An antibody Fv against a Pseudomonas Nudix hydrolase domain-containing protein

Consider an aspartate on a short helix, offering an antibody both its charged side chain and its backbone. It belongs to our target, a Nudix hydrolase domain-containing protein from Pseudomonas. Every structure here is computed, and each substitution's effect is inferred from predictions rather than measured.

The target: MSGKERRYKARATIICLRSGKVLLVRKKGGKWNFPGGTVEAGEQPVQAAARELEEETRLRCLGLLQLCSVEVGNIVHHVFTTQFDDYTEAVADNEIVACKWVRREQLDGTALTANATALMLRRLPALCAG

The starting antibody, numbered sequentially along each chain: VH: QVQLVQSGAEVKKPGSSVKVSCKASGGTSRYRNISWVRQAPGQGLEWMGSIISLPGTTNYAQKFQGRVTITADESTSTAYMELSSLRSEDTAVYYCARLFVKLFEHWGQGTLVTVSS VL: DIQMTQSPSSVSASVGDRVTITCRASQGLDDDFNWYQQKPGKAPKLLIYATDLRMSGVPSRFSGSGSGTDFTLTISSLQPEDFATYYCQQHFRRITFGQGTKVEIK

Predicted starting complex, target first:
């Protein structure tokens, strides 16, 4: 397997912040994850991040800051962050059945997907309470 | 780095109680979610229970319900496990471990508790 | 509670051998399934989480797989430092460890 084929399988993930809280989304019967999805052919990771955020939550952001890219299993995750106003509400859409804003300190007690768990283990500043 | 330092070895008589401490230090995070796991000599790992710091609830293994009490002192970043009505079968190494996103990533050094007459 | 049965209880192997350890759950699980390594006198060390994801610093010779009730840890080419006892662990509501598999030198 070549490294180019592994890079072609990429996901964009968005850590959405609101006054010390982080946005999570959940599919039916699934665990909580950060908004995000597959980077499609011909699409840049930042474009995928914005598209997936709107598709899953109906949120539009003013801008995205890339935090890092991390490899989890055979997939490269391009991780972005953005901030929203205190009263911003997300509306679950597409495959998503629920959205919630969770305090950062409660994330480690939340039933997270494998991908979200892997990101938590990276101790990214946007996910740390302090 | 998060470090978990446990209290020293203990020798106890049957019928008594033992209380083992586990102090969290290092890193930037405060004490959070602690579990207790024991291992009798030559035996496997046995989960005893956990304390979840927010909202401060406990969950105990059925086998230990009624004999184990897990508490925490946030001001000292220390968790405690107290096991009562000790028997010789309770001779074991008792570990504390930090439960993070359902994983035991960090473990204490273990505390040997020997129950003998 | 969910019972976890590991096989084999022990395996005698040489450096370079492929070692496979299996773990069977008494009921179907999701992907919250972990593997730990323990050396004598030491606390356990987390190797694999979420069924098949390696912890940072764990060599690629360790791999996990499985779903439902059947899970496997594979060491593709055993090294001297891999002689240890391995435990599976689930975290569905409460926590249960398998009874352990001792991997020892032949």

That aspartate is target Asp108. From CDR-H3, heavy-chain Arg98 pairs with its charge, while Val101 hydrogen-bonds to it, backbone to backbone. Heavy-chain Phe100, Val101 and Leu103 join light-chain Tyr49 in covering the target helix around Leu121. Target Lys31 and Arg123 meet acidic antibody residues. We compare each design with the incumbent, the best so far.

We begin with heavy-chain L54R and E105M plus light-chain D30N and D32N. The predicted binding outlook is strongly negative. Heavy-chain Glu105 can no longer pair with target Arg123, nor the two CDR-L1 positions with Lys31, and a CDR-H2 leucine resting on target Glu105 and Gln106 becomes charged. No reliable pose emerges, so lost charge pairing is only a plausible cause.

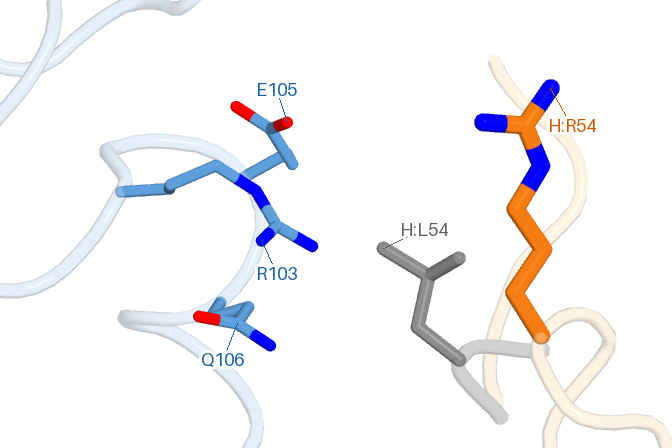
Heavy-chain L54R is overlaid on the earlier pose near target Arg103, Glu105 and Gln106, with the old side chain gray, the new orange and the target blue. These views use one predicted model apiece and draw its polar contacts as dashes; only those that persist from model to model count as bonds in the text.

With heavy-chain F100H, L103Y and E105G and light-chain D30M, the binder is a far weaker predicted hit than the incumbent. Two hydrophobic side chains touching target Leu121 become more polar, and acids facing target Arg123 and Lys31 disappear. Either could explain why the antibody finds no definite position.

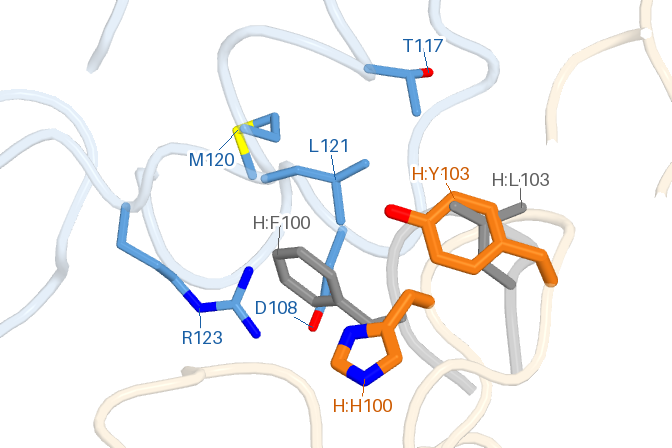
Heavy-chain F100H and L103Y are overlaid on the earlier pose near target Met120, Leu121 and Arg123.

Now take heavy-chain R32Q, R98F, F100K and V101M. The modelled grip is much looser than before. Phenylalanine cannot keep the salt bridge to target Asp108, and lysine brings charge where a ring lay against target Met120 and Leu121. Methionine may also crowd the valine's site, though the new geometry is uncertain.

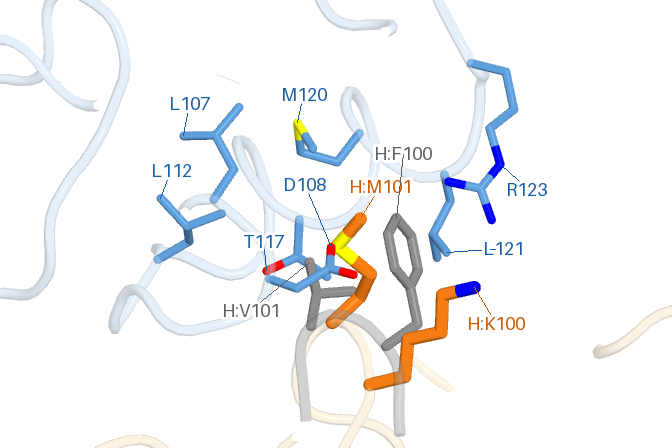
Heavy-chain V101M and F100K appear with target Asp108, Thr117, Met120 and Leu121.

Heavy-chain R30P, F100Y and E105D with light-chain H91N appear neutral in the prediction. Heavy-chain Tyr100 keeps the ring's packing and adds a hydrogen bond to the backbone of target Met120, and the shorter acid still reaches target Arg123. Meanwhile heavy-chain Arg98 loses its bridge to target Asp108 and lies near Arg123. The other two positions make no lasting contact. Gains and losses may cancel, and the incumbent stays.

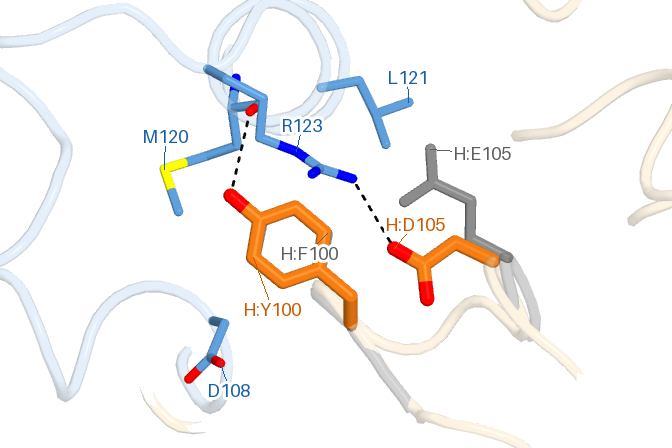
Heavy-chain F100Y and E105D appear with target Asp108, Met120, Leu121 and Arg123.

The design carrying heavy-chain V101N and light-chain D32W, Y49F and A50Y is predicted to perform far worse than the incumbent. Polar asparagine replaces a valine nestled against target Thr117 and Met120. Bulky rings replace an acid paired with target Lys31 and an alanine touching target Ala114. Lacking a trustworthy pose, we cannot apportion blame.

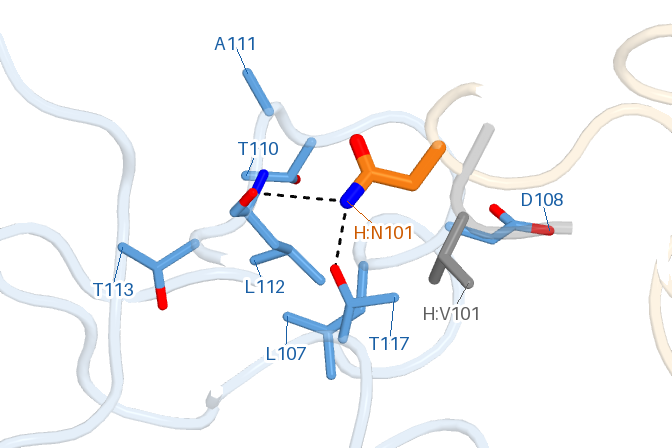
Heavy-chain V101N appears with target Leu107, Asp108, Leu112 and Thr117.

When you put in heavy-chain R32Q, N33Y and L103M with light-chain D32R, expected affinity falls sharply. The two CDR-H1 residues originally only graze the target, and the leucine touches target Leu121. Light-chain D32R turns a partner of target Lys31 into a like charge, making repulsion a reasonable suspect, although the complex is unresolved.

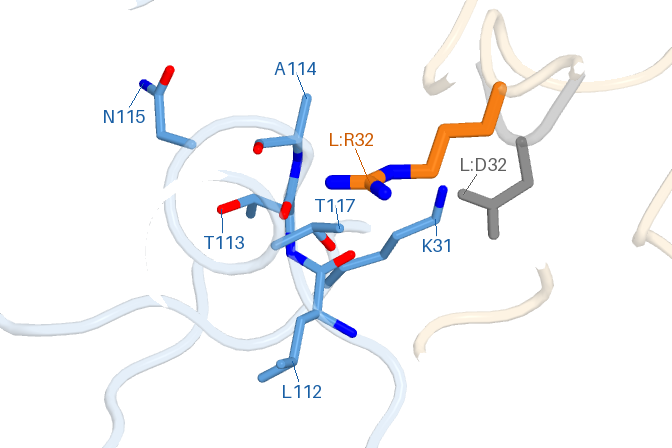
Light-chain D32R is overlaid on the earlier pose near target Lys31 and Ala114.

For heavy-chain F100Y alone, the computed binding outlook is positive. The ring still lies against target Asp108, Met120, Leu121 and Arg123, and tyrosine again hydrogen-bonds to the Met120 backbone. Its hydroxyl probably adds a polar anchor at no cost in packing. This becomes the incumbent.

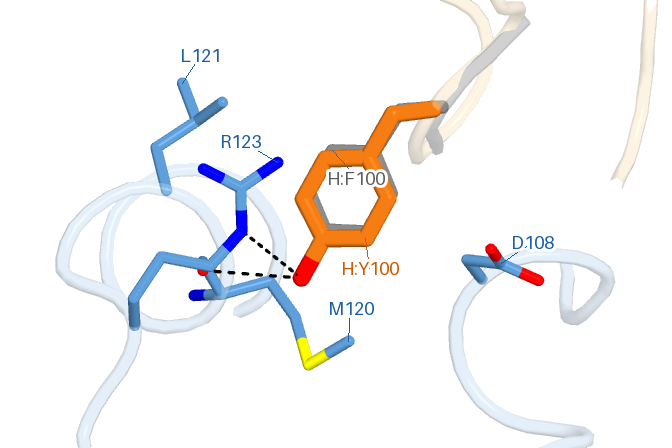
Heavy-chain F100Y appears with target Asp108, Met120, Leu121 and Arg123.

Add heavy-chain L54A, R98W and L103R and light-chain Y49F, and we have a much weaker predicted hit. Heavy-chain Leu54 has little contact to lose, but target Asp108 loses its arginine partner, and a charge replaces the leucine beside target Leu121. Both seem costly, though no dependable structure confirms it.

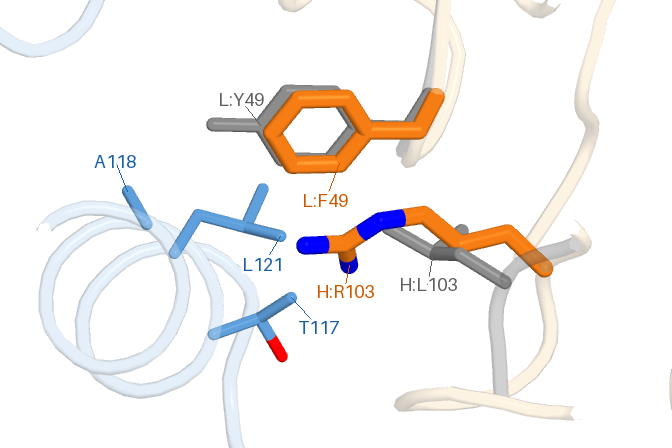
Light-chain Y49F and heavy-chain L103R are overlaid on the earlier pose near target Thr117, Ala118 and Leu121.

With heavy-chain R32H and E105Y and light-chain Y49M, the modelled grip is far looser. We give up an arginine touching target Glu105, the acid paired with target Arg123, and a ring covering target Thr117, Ala118 and Leu121. The antibody's placement becomes uncertain, and any of these losses could contribute.

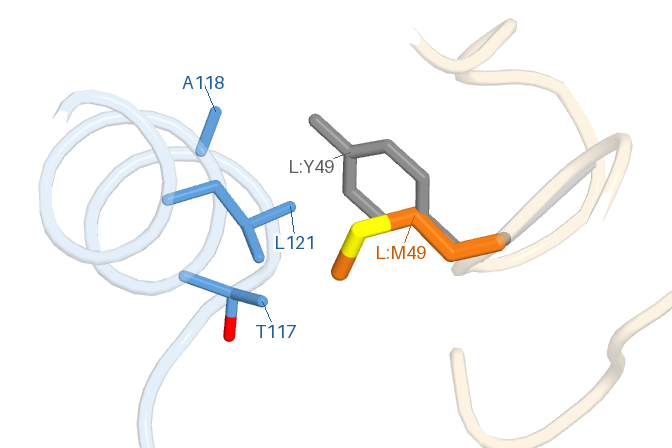
Light-chain Y49M is overlaid on the earlier pose near target Thr117, Ala118 and Leu121.

Heavy-chain S29E, I52N and P55E appear to boost predicted binding. None of the original residues holds a steady contact. Now Glu29, in CDR-H1, forms a salt bridge with target Arg123, while the two CDR-H2 positions stay clear and heavy-chain Asn33 loses a hydrogen bond to target Asp108. The new charge pair is a likely contributor, but it is never tested alone. All three substitutions carry forward.

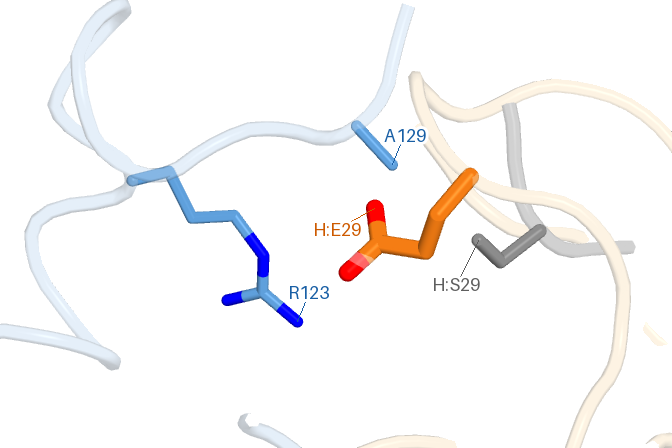
Heavy-chain S29E appears with target Arg123 and Ala129.

The light-chain Y49R design is predicted to perform far worse than this incumbent. At this framework position, arginine still touches target Ala118 and Leu121 and even hydrogen-bonds to the Ala114 backbone. But packing against target Thr117 goes, as does light-chain Ala50's contact with Ala114. A flexible, charged side chain seems a poor replacement for a broad ring on this largely nonpolar patch.

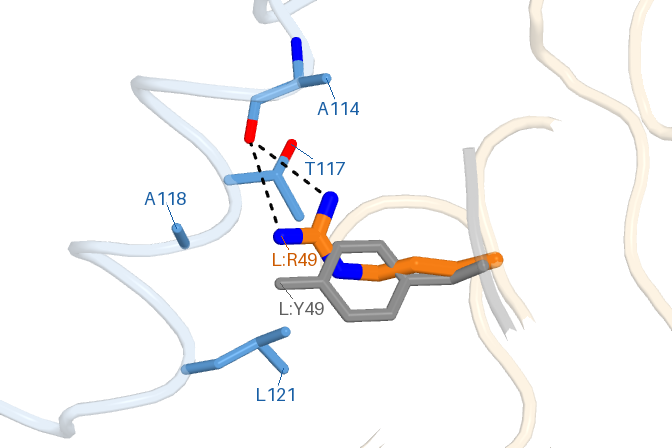
Light-chain Y49R appears with target Ala114, Thr117, Ala118 and Leu121.

When you introduce heavy-chain Y31V and I34F with light-chain T51I and R93I, computed affinity rises. None of these CDR positions steadily touches the target, before or after. Elsewhere, heavy-chain Asn33 regains its hydrogen bond to target Asp108, and light-chain Ala50 leaves target Ala114. The loops may settle differently, but direct contacts do not explain the gain. All four join the incumbent.

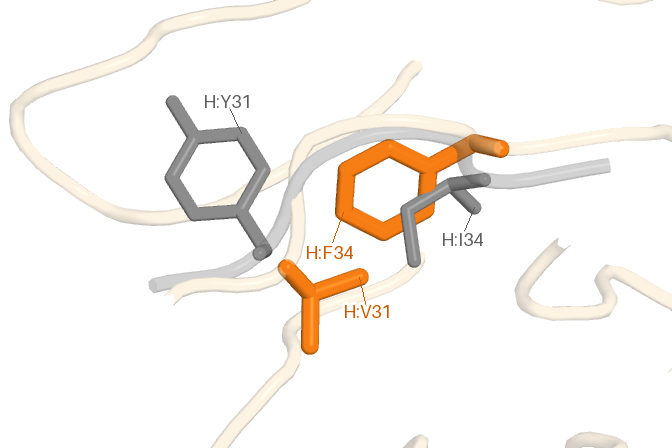
Heavy-chain Y31V and I34F appear with no target residue close enough to draw.

For heavy-chain R32I and V101I with light-chain L53V, the predicted outlook is negative. Heavy-chain position 32 remains marginal, and Ile101 keeps valine's contacts while adding a hydrogen bond to target Asp108. The shorter light-chain Val53 scarcely reaches target Val72, and light-chain Tyr49 shifts its packing from target Ala118 to Ala114, hydrogen-bonding to the Ala118 backbone instead. Poorer packing may outweigh the added bonds.

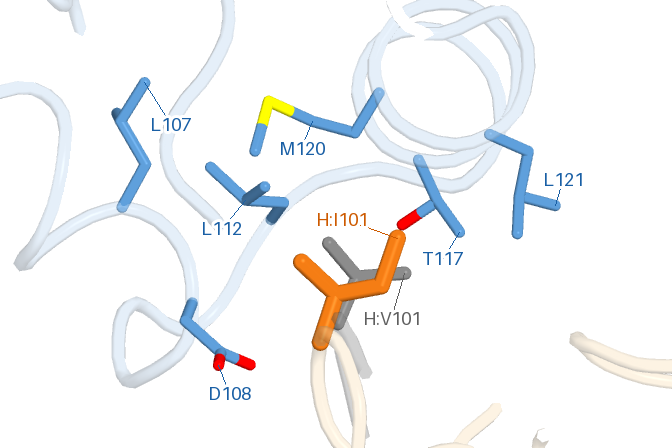
Heavy-chain V101I appears with target Asp108, Thr117, Met120 and Leu121.

With heavy-chain R98Q and V101H and light-chain D31W and M55Y, the binder is a far weaker predicted hit. Removing heavy-chain Arg98, by now near target Arg123, might ease repulsion. However, rings replace the valine against target Asp108, an acid paired with target Lys31 and a methionine on target Leu121. Crowding and lost charge pairing are plausible, with no settled pose to check.

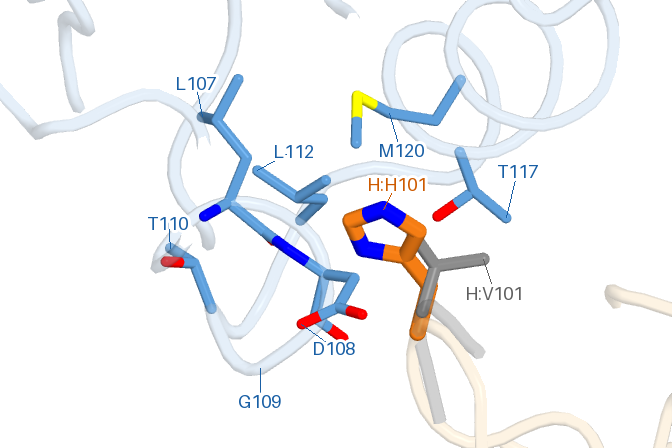
Heavy-chain V101H is overlaid on the earlier pose near target Asp108, Thr117 and Met120.

With light-chain H91N alone, the modelled grip is about as tight as before. Neither residue at this CDR-L3 position engages the target consistently, which may explain the tolerance, even though heavy-chain Leu103 slips off target Leu121. We keep the incumbent.

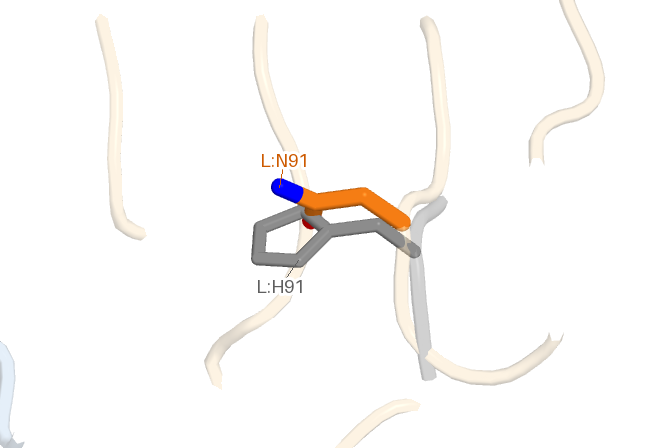
Light-chain H91N appears with no target residue close enough to draw.

Light-chain Y49V appears to compromise predicted binding severely. Where tyrosine spans target Thr117, Ala118 and Leu121, valine merely brushes Thr117. Taken with the arginine result, this suggests that neither hydrophobicity nor length is enough, and that the site needs a broad, flat side chain.

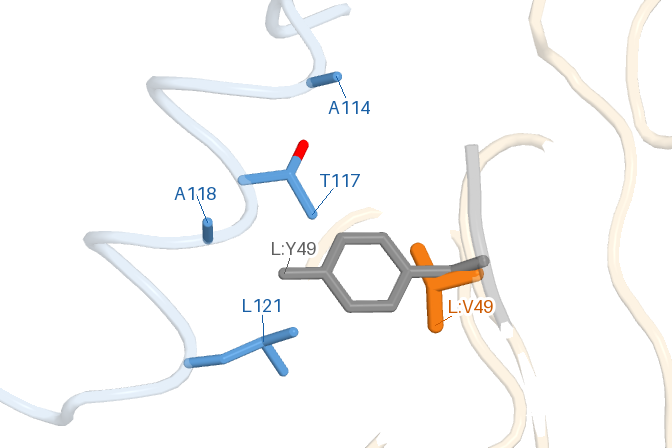
Light-chain Y49V appears with target Ala114, Thr117, Ala118 and Leu121.

The light-chain D52Y design is expected to perform on par with the incumbent. This CDR-L2 aspartate has no stable contact, and tyrosine only skims target Gly73, probably too lightly to matter. The substitution is not kept.

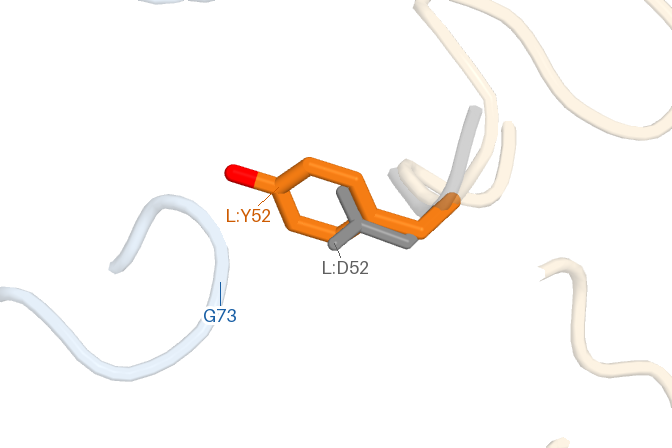
Light-chain D52Y appears with target Gly73.

The best design overall therefore carries heavy-chain S29E, Y31V, I34F, I52N, P55E and F100Y, with light-chain T51I and R93I. Its interface is confidently modelled, and its predicted binding is far better than the starting antibody's.

Its sequence: VH: QVQLVQSGAEVKKPGSSVKVSCKASGGTERVRNFSWVRQAPGQGLEWMGSINSLEGTTNYAQKFQGRVTITADESTSTAYMELSSLRSEDTAVYYCARLYVKLFEHWGQGTLVTVSS VL: DIQMTQSPSSVSASVGDRVTITCRASQGLDDDFNWYQQKPGKAPKLLIYAIDLRMSGVPSRFSGSGSGTDFTLTISSLQPEDFATYYCQQHFIRITFGQGTKVEIK

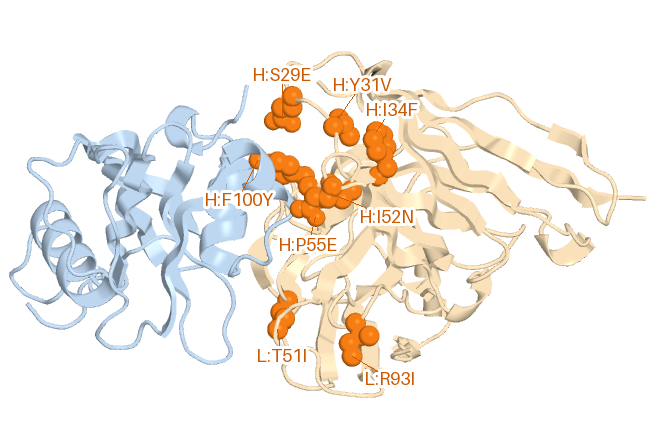
The whole final complex shows the target in pale blue and the binder in pale orange, with side chains that differ from the start as orange spheres.

So what does this target want? The predictions favor close packing along its helix from Thr117 to Leu121. The clearest evidence is for two tyrosines: heavy-chain Tyr100, which also bonds to the target's Met120 backbone, and light-chain Tyr49. Heavy-chain Leu103 and light-chain Met55 add nonpolar cover for target Leu121, and light-chain Leu53 reaches target Val72. At target Asp108, the favored design offers a hydrogen bond from heavy-chain Asn33 and the backbone of a compact Val101. Every design replacing that valine fares worse, though always with other substitutions present.

Around this core, the predictions favor acids: heavy-chain Glu29 and Glu105 for target Arg123, and light-chain Asp31 and Asp32 for target Lys31. They argue against valine or arginine at light-chain position 49 and, less certainly because those substitutions come in groups, against stripping the acids or putting charge into the hydrophobic contacts of CDR-H3. An added hydrogen bond seems most useful when the packing around it survives.